The target is a heavy-metal-associated domain-containing protein from a Bacilli bacterium.

Target sequence: MTKFQLFTMCAACNWKIQSYLKEKGISDFTIDHVNSILTFNKEVDPTIIVKLISNIGYHAELIPDEQELTDEELLMFEEELRRGY

Starting binder sequence: PSYIERVLADPNATDGQMLRAFILLRMMIRRDLQAPPSELRRVLRRYQRLMMMVTAFEAKSKMQRRLRLLMARNMNRMMARLEQRIAEHSN

This is the structural model for those sequences.
């Protein structure tokens, strides 16, 4: 499973990307239109996907194995804010 | 310009500055969820501008890349919500 963040600014942009990928014969993907996340069911070459999306003027980036910020990480940076960073 | 904008425009932004910018972005989103209908288009344009800045930002570390992706996801979600609210008030 391979996920991409779409750097889009409207819902219509995500639909254009979806339509374009289908025209190029690419299937077995979904787009979360709320978070603008493109997901493939199997591993894909991220370079190919990013290039295809750039051909219609949009930017996408591979999402690595995702880790939410932990409470410890947030607390650490809240202390940095108190110190005036 | 806001702190978030200054960090996104700074080629020497540190990991700590990016995390602070992300935390402030989340606080701004919470506030802007309460925006009245008359302000929705102005608020949407602000997030669109911020997304252009996030897209242009050159992350120089794994932490900055992670934070940049989280900023983009949060702003995409917010813009989708704003578009939905604008559509609801157009009917």
């Amino acid at each position: 499973m391979t996920k991409f963040q779409l750097f889009t600014m409207c819902a219509a942009c995500n639909w254009k990307i979806q339509s374009y990928l289908k025209e190029k014969g690419i299937s077995d993907f979904t787009i979360d239109h709320v978070n603008s996340i493109l997901t493939f069911n199997k591993e894909v070459d991220p370079t190919i996907i990013v290039k295809l999306i750039s051909n219609i003027g949009y930017h996408a980036e591979l999402i690595p194995d995702e880790q939410e910020l932990t409470d410890e990480e947030l607390l650490m940076f809240e202390e940095e804010l108190r110190r005036g960073y | 310009p806001s702190y978030i904008e200054r960090v996104l425009a700074d080629p020497n932004a540190t990991d700590g500055q990016m995390l602070r910018a992300f935390i402030l972005l989340r606080m701004m989103i919470r506030r802007d969820l309460q925006a009245p209908p008359s302000e929705l288009r102005r608020v949407l344009r602000r997030y669109q501008r911020l997304m252009m800045m996030v897209t242009a930002f050159e992350a120089k570390s794994k932490m900055q890349r992670r934070l940049r992706l989280l900023m983009a996801r949060n702003m995409n979600r917010m813009m989708a919500r704003l578009e939905q609210r604008i559509a609801e008030h157009s009917n």

All structures and changes in binding described here are computed predictions, not laboratory measurements.

## Trial 1

How does the starting binder fare with glutamate in place of Asp15, methionine in place of Arg68 and glutamate in place of Arg73?

Prediction: It scores far below the parent sequence (the best design so far), with no reliable bound arrangement. Binder Arg68 and Arg73 in helix 4 formed salt bridges with the target's Glu61 and Glu68, while Asp15 had no lasting contact. Losing those charge pairs is the likely cost.

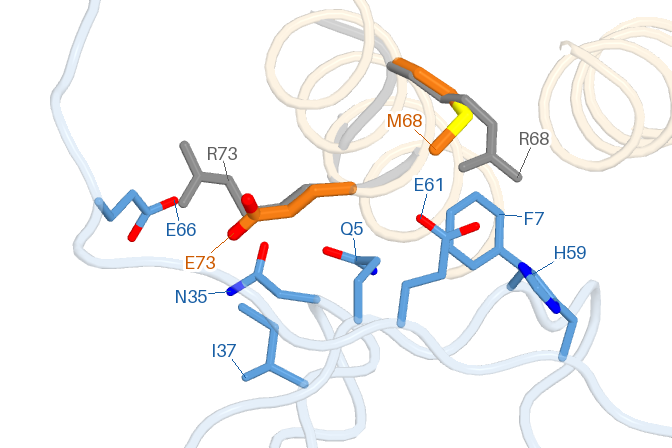
Binder Met68 and Glu73 are overlaid on the parent pose near target Glu61 and Asn35, with old side chains gray, new ones orange and target residues blue. In every panel, a dashed line is a polar contact in that particular model; the text counts only contacts that most of the models share.

## Trial 2

What follows from methionine in place of Arg65, tyrosine in place of Arg66 and leucine in place of Met79?

Prediction: The variant ranks worse. Binder position 65 loses its faint contacts, Tyr66 rests against target Gln67, and Leu79 still meets target Met9. Removing positive charge beside an acidic target loop may be responsible.

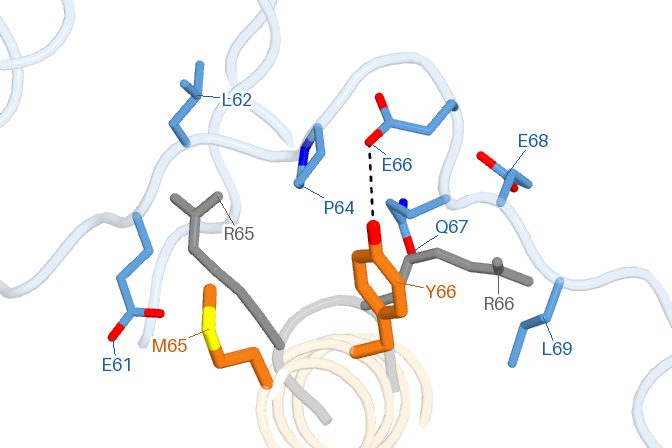
Binder Met65 and Tyr66 appear with target Glu61, Gln67 and Glu68.

## Trial 3

What about glutamate in place of Arg68 and aspartate in place of Arg73?

Prediction: This underperforms heavily in silico, and the binder cannot be placed with confidence. Both salt-bridging arginines become acids, which would be expected to repel the target's Glu61 and Glu68.

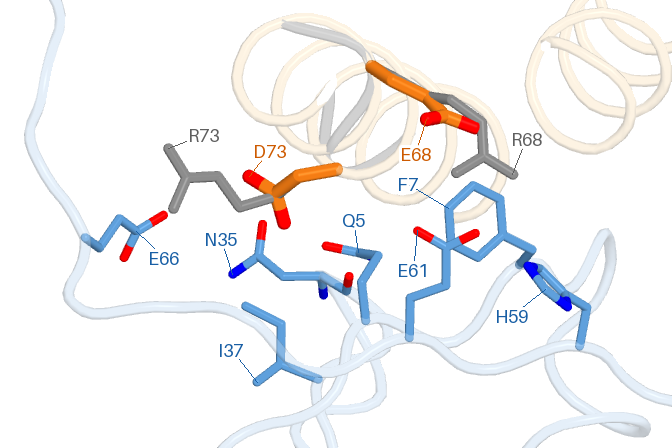
Binder Glu68 and Asp73 are overlaid on the parent pose near target Glu61 and Asn35.

## Trial 4

How does glutamate in place of Leu19, with glutamine in place of Arg65, compare?

Prediction: The ranking is essentially unchanged. In helix 2, binder Glu19 only grazes target Phe77, where leucine packed, and Arg20 leaves target Leu81. Binder Gln65 gains a hydrogen bond to target Glu61, perhaps compensating. The parent sequence stays.

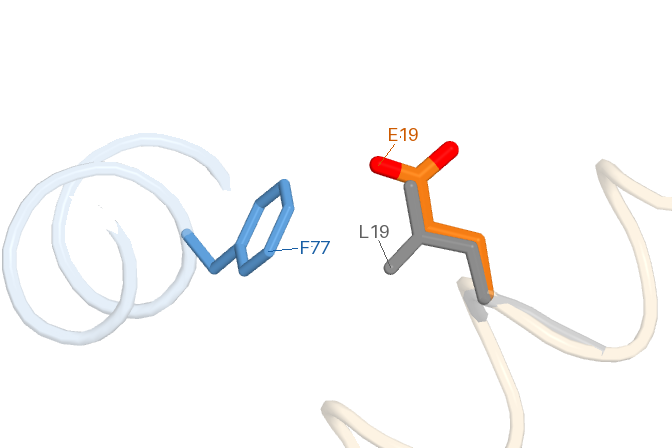
Binder Glu19 is shown by target Phe77, with the old binder overlaid on the new pose.

## Trial 5

What happens with aspartate in place of Asn76?

Prediction: Binding is predicted to be much weaker, with no dependable pose. Binder Asn76 in helix 4 hydrogen-bonded to the target's Leu6 backbone and Ser36. Aspartate is similar in size but charged and unable to donate a side-chain hydrogen bond, so the amide appears important.

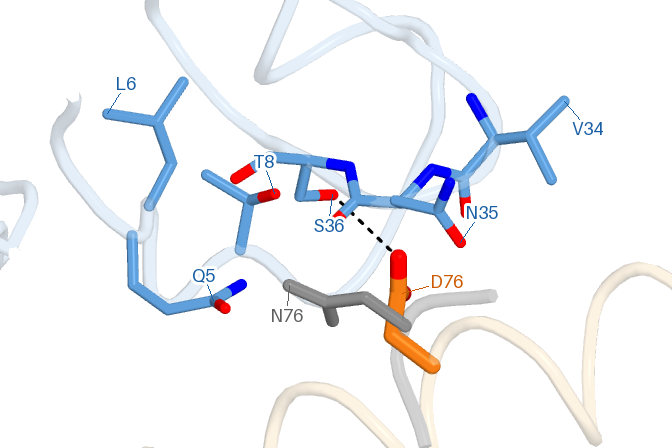
Binder Asp76 is shown with target Leu6 and Ser36.

## Trial 6

What comes of methionine in place of Leu69 and glutamine in place of Glu83?

Prediction: The pair scores below the parent sequence. Binder Leu69 lay on target Gln5 and Phe7, whereas methionine shifts to target Glu61, Ile63 and Pro64. Binder Gln83 loses the hydrogen bond to the target's Ala11 backbone. Either loss could matter.

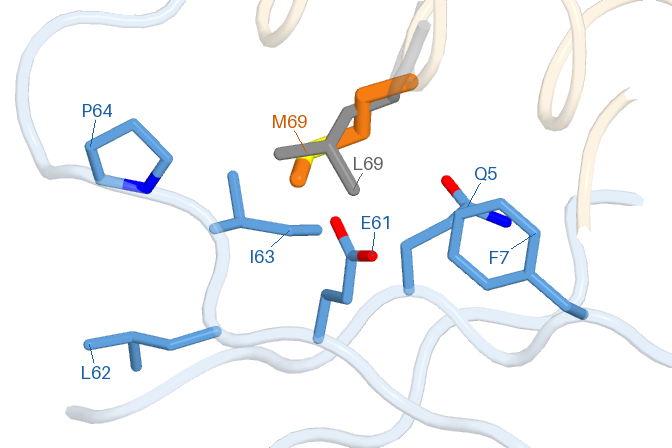
Binder Met69 appears among target Gln5, Phe7, Ile63 and Pro64.

## Trial 7

How about leucine in place of Met52 and asparagine in place of Arg73?

Prediction: The variant scores level with the parent sequence and is not kept. Binder Leu52 still covers target Met9. Binder Asn73 trades the salt bridge to target Glu68 for a hydrogen bond to target Gln5, so that bridge seems dispensable when a neutral polar group takes over.

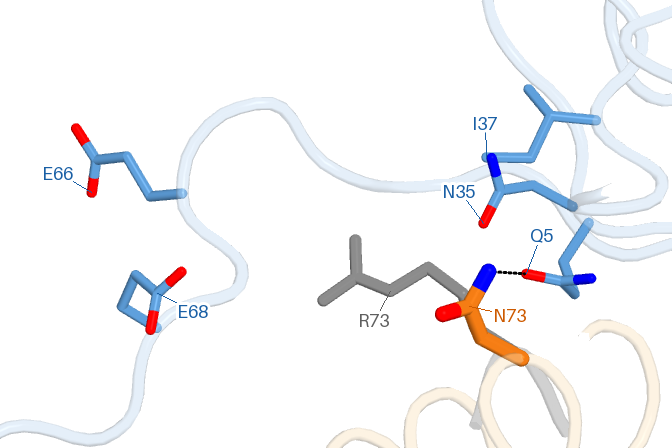
Binder Asn73 is drawn with target Gln5, Asn35 and Glu68.

## Trial 8

What does glutamate in place of Leu19 do alongside isoleucine in place of Thr55?

Prediction: They rank about equally with the parent sequence, which stays. Binder Glu19 loses contact with target Phe77, while Ile55 in helix 3 packs against target Phe7 and His59 as threonine did. Both positions seem to allow some variation.

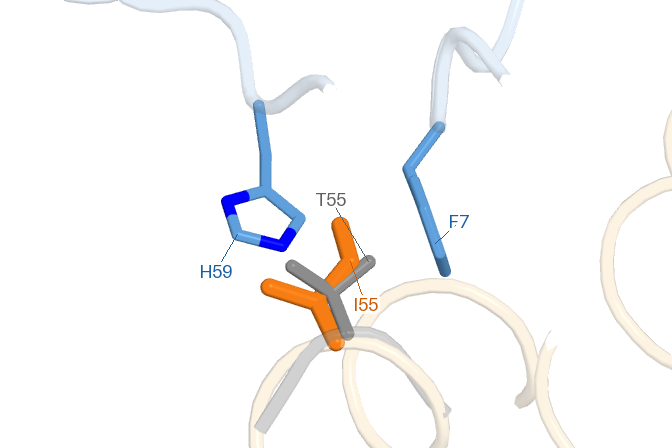
Binder Ile55 is shown by target Phe7 and His59, with the old binder overlaid on the new pose.

## Trial 9

What results from valine in place of Arg20 and isoleucine in place of Gln48?

Prediction: The design underperforms in silico. Binder Val20 exchanges target Leu81 for Phe77, Glu80 and Tyr85. Binder positions 48 and 79 both lose target Met9, and Glu83 loses its hydrogen bond, so loosening around that target loop may outweigh the new packing.

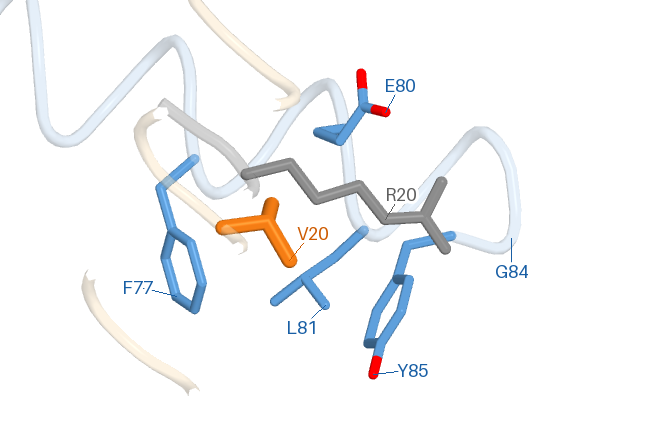
Binder Val20 appears with target Phe77, Glu80, Leu81 and Tyr85.

## Trial 10

How does helix 2 respond to threonine in place of Arg20 and tryptophan in place of Phe22?

Prediction: The variant is expected to bind more weakly. Binder Trp22 gains packing on target Leu74, but the short Thr20 hardly reaches target Leu81. Other packing also grows, so the contacts do not readily explain the decline.

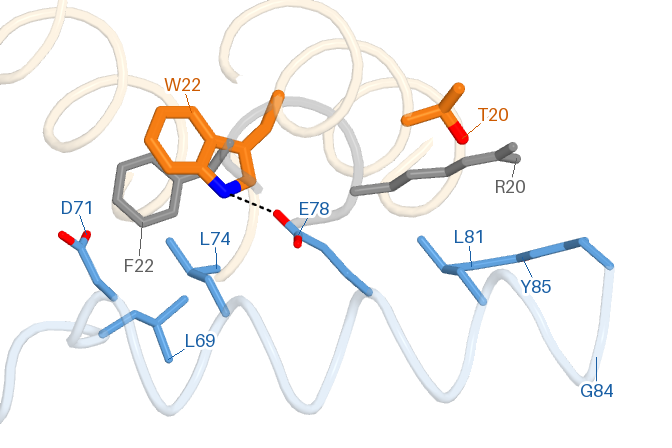
Binder Thr20 and Trp22 are drawn with target Leu74 and Leu81.

## Trial 11

What is the effect of lysine in place of Arg68?

Prediction: This ranks better and becomes the parent sequence. Binder Lys68 keeps the packing on target Phe7 and the salt bridge to target Glu61, and now packs against that glutamate too. Methionine and glutamate here were part of large drops, so positive charge probably matters, with the slimmer lysine fitting best.

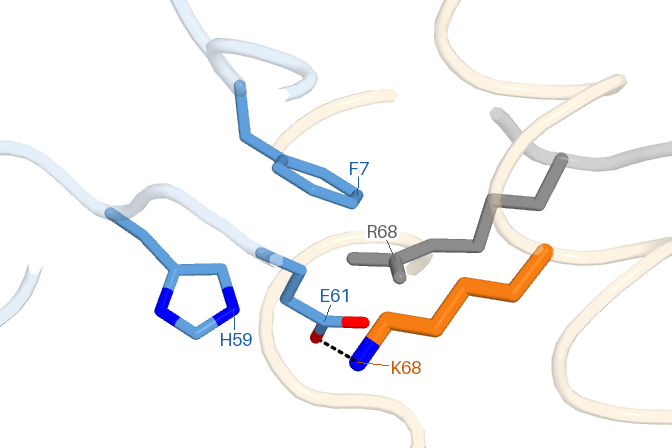
Binder Lys68 is shown with target Phe7, His59 and Glu61.

## Trial 12

What about leucine in place of Val54, isoleucine in place of Thr55 and phenylalanine in place of Met79?

Prediction: Together they outperform the parent sequence in silico, and all are carried forward. The partners are unchanged: binder Leu54 meets target Phe7, Ile55 meets target Phe7 and His59, and Phe79 meets target Met9. Bulkier nonpolar groups plausibly cover this patch better, though no single replacement can be credited.

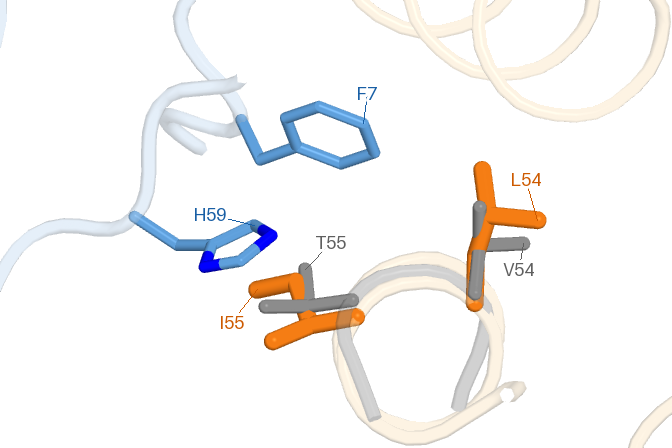
Binder Leu54 and Ile55 appear with target Phe7 and His59.

## Trial 13

What follows from glutamine in place of Met51, histidine in place of Asn76 and tyrosine in place of Phe79?

Prediction: The combination ranks worse. Binder Gln51 still touches target Phe7 and Met9, and Tyr79 adds a hydrogen bond to the target's Met9 backbone. His76, however, loses the asparagine's bonds to target Leu6 and Ser36, a likely contributor.

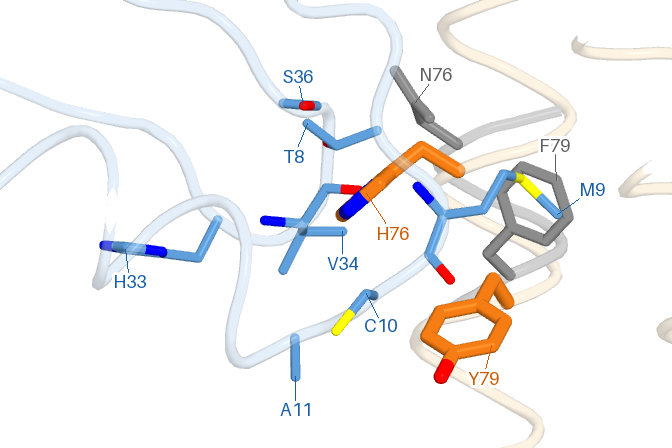
Binder His76 and Tyr79 are drawn with target Thr8, Met9 and Ser36.

## Trial 14

How does arginine in place of Leu19 fare with isoleucine in place of Met75?

Prediction: The variant is predicted to bind more tightly and becomes the parent sequence. Binder Leu19 had come to rest on target Leu81; arginine instead packs on target Phe77 and forms a salt bridge with Glu80. Binder Arg20 gains packing and a backbone hydrogen bond at target Tyr85. Position 75 has no lasting contact either way, so Arg19 is the likelier cause, although glutamate there was tolerated.

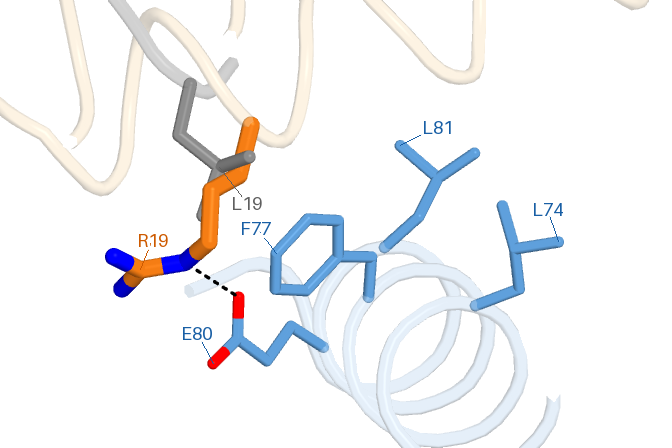
Binder Arg19 is shown with target Phe77, Glu80 and Leu81.

## Trial 15

What happens with glutamine in place of Met52, tyrosine in place of Met63 and serine in place of Arg66?

Prediction: The result scores below the parent sequence. Binder Gln52 keeps target Met9, and Tyr63 adds target Leu69 to its contact with Phe77. But Ser66 gives up a salt bridge to target Glu73 and a hydrogen bond to the target's Glu68 backbone, and binder Arg20 detaches. These losses probably dominate.

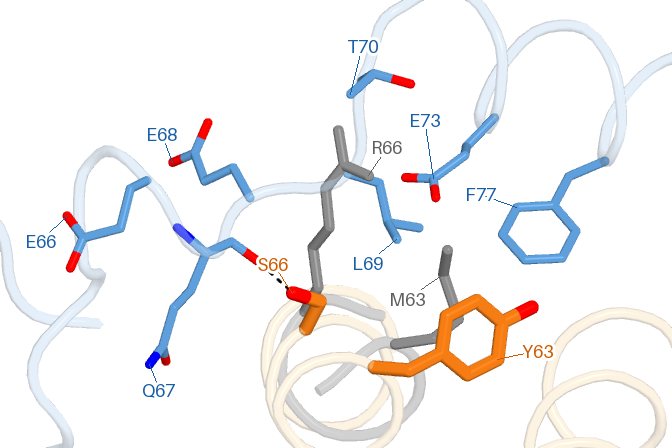
Binder Tyr63 and Ser66 appear with target Leu69, Glu73 and Phe77.

## Trial 16

What does phenylalanine in place of Leu67 do?

Prediction: It underperforms in silico. Binder Leu67 only brushed target Leu69 and Phe77, and phenylalanine holds neither. Binder Met63 also loses target Phe77 and Arg20 loses target Tyr85, suggesting that the ring disturbs its neighbors.

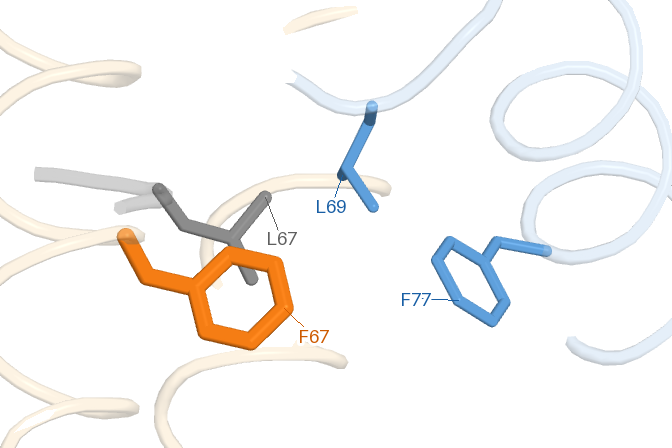
Binder Phe67 is drawn with target Leu69 and Phe77.

## Trial 17

How about isoleucine in place of Arg26 and tyrosine in place of Phe79?

Prediction: Weaker binding is predicted. Binder Ile26 loses the arginine's packing on target Leu74. Tyr79 again bonds to the target's Met9 backbone, while binder Met52 again loses that residue. The blame cannot be apportioned.

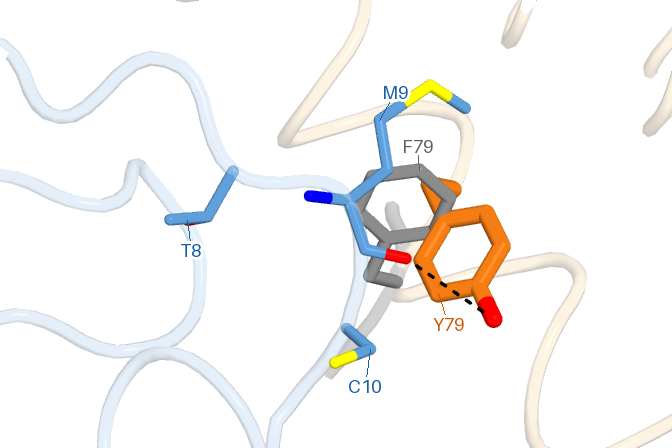
Binder Tyr79 appears with target Thr8, Met9 and Cys10.

## Trial 18

What comes of methionine in place of Phe22?

Prediction: This ranks worse. Binder Phe22 packed against target Leu69, whereas methionine only skims target Leu74, and binder Arg20 and Met63 lose contacts with the same target helix. The phenyl ring may help seat that stretch of the target.

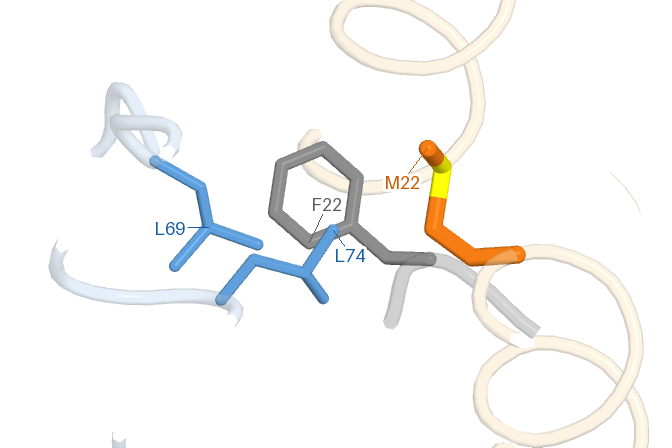
Binder Met22 is shown with target Leu69 and Leu74.

## Trial 19

What results from serine in place of Ala72, leucine in place of Asn76 and valine in place of Glu83?

Prediction: The variant scores far below the parent sequence, and its placement is uncertain. Binder Ala72 sat against target Gln5 and Phe7, while Asn76 and Glu83 bonded to the target backbone at Leu6 and Ala11. Leucine and valine side chains cannot make such bonds, a plausible cause.

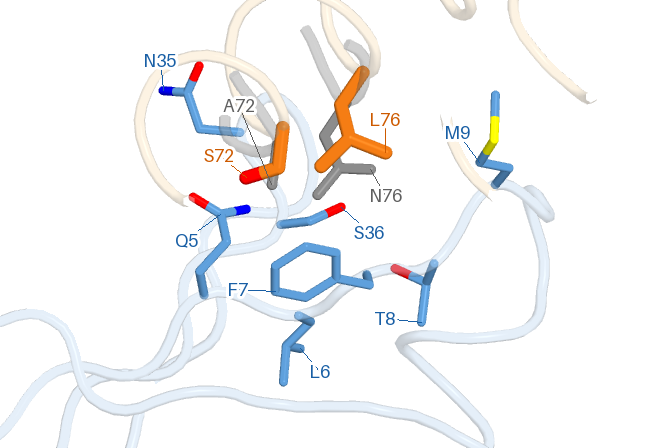
Binder Ser72 and Leu76 are drawn with target Gln5, Leu6, Phe7 and Ser36.

## The resulting design

The best design comes from trial 14 and carries Arg19, Leu54, Ile55, Lys68, Ile75 and Phe79. It ranks far better than the start, with a confidently predicted interface.

Final binder sequence: PSYIERVLADPNATDGQMRRAFILLRMMIRRDLQAPPSELRRVLRRYQRLMMMLIAFEAKSKMQRRLKLLMARNINRMFARLEQRIAEHSN

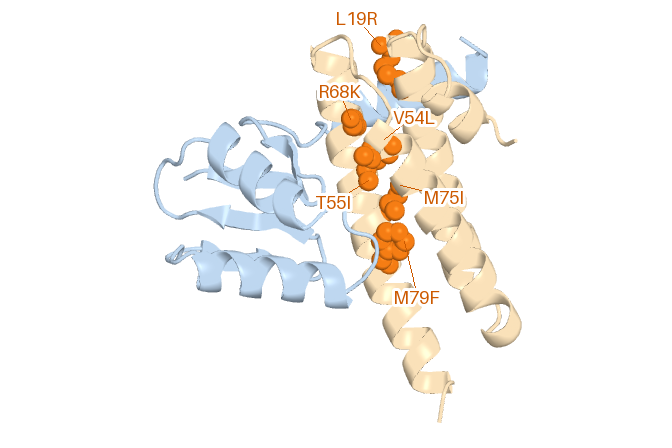
The final complex shows the target in pale blue, the binder in pale orange and side chains changed from the start as orange spheres.

The predictions favor nonpolar cover for the target's Phe7 and Met9, supplied by binder Met51, Met52, Leu54, Ile55, Leu69, Ala72 and Phe79. Beside this patch, they favor Asn76 and Glu83 for hydrogen bonds to the target backbone. Every variant replacing Asn76 ranks worse, and aspartate alone causes a large drop.

Facing the target's glutamates, positive side chains are preferred: Lys68 for Glu61, Arg66 for Glu73 and Arg19 for Glu80. Binder position 73 appears to accept arginine or asparagine. Along the target's Leu69 to Tyr85, the predictions favor keeping binder Arg20, Phe22 and Arg26.

They argue against acids at binder positions 68 and 73 together or at 76, phenylalanine at 67 and methionine at 22. Shorter side chains at 20 and tyrosine at 79 also look unfavorable, though both were tried only alongside other replacements.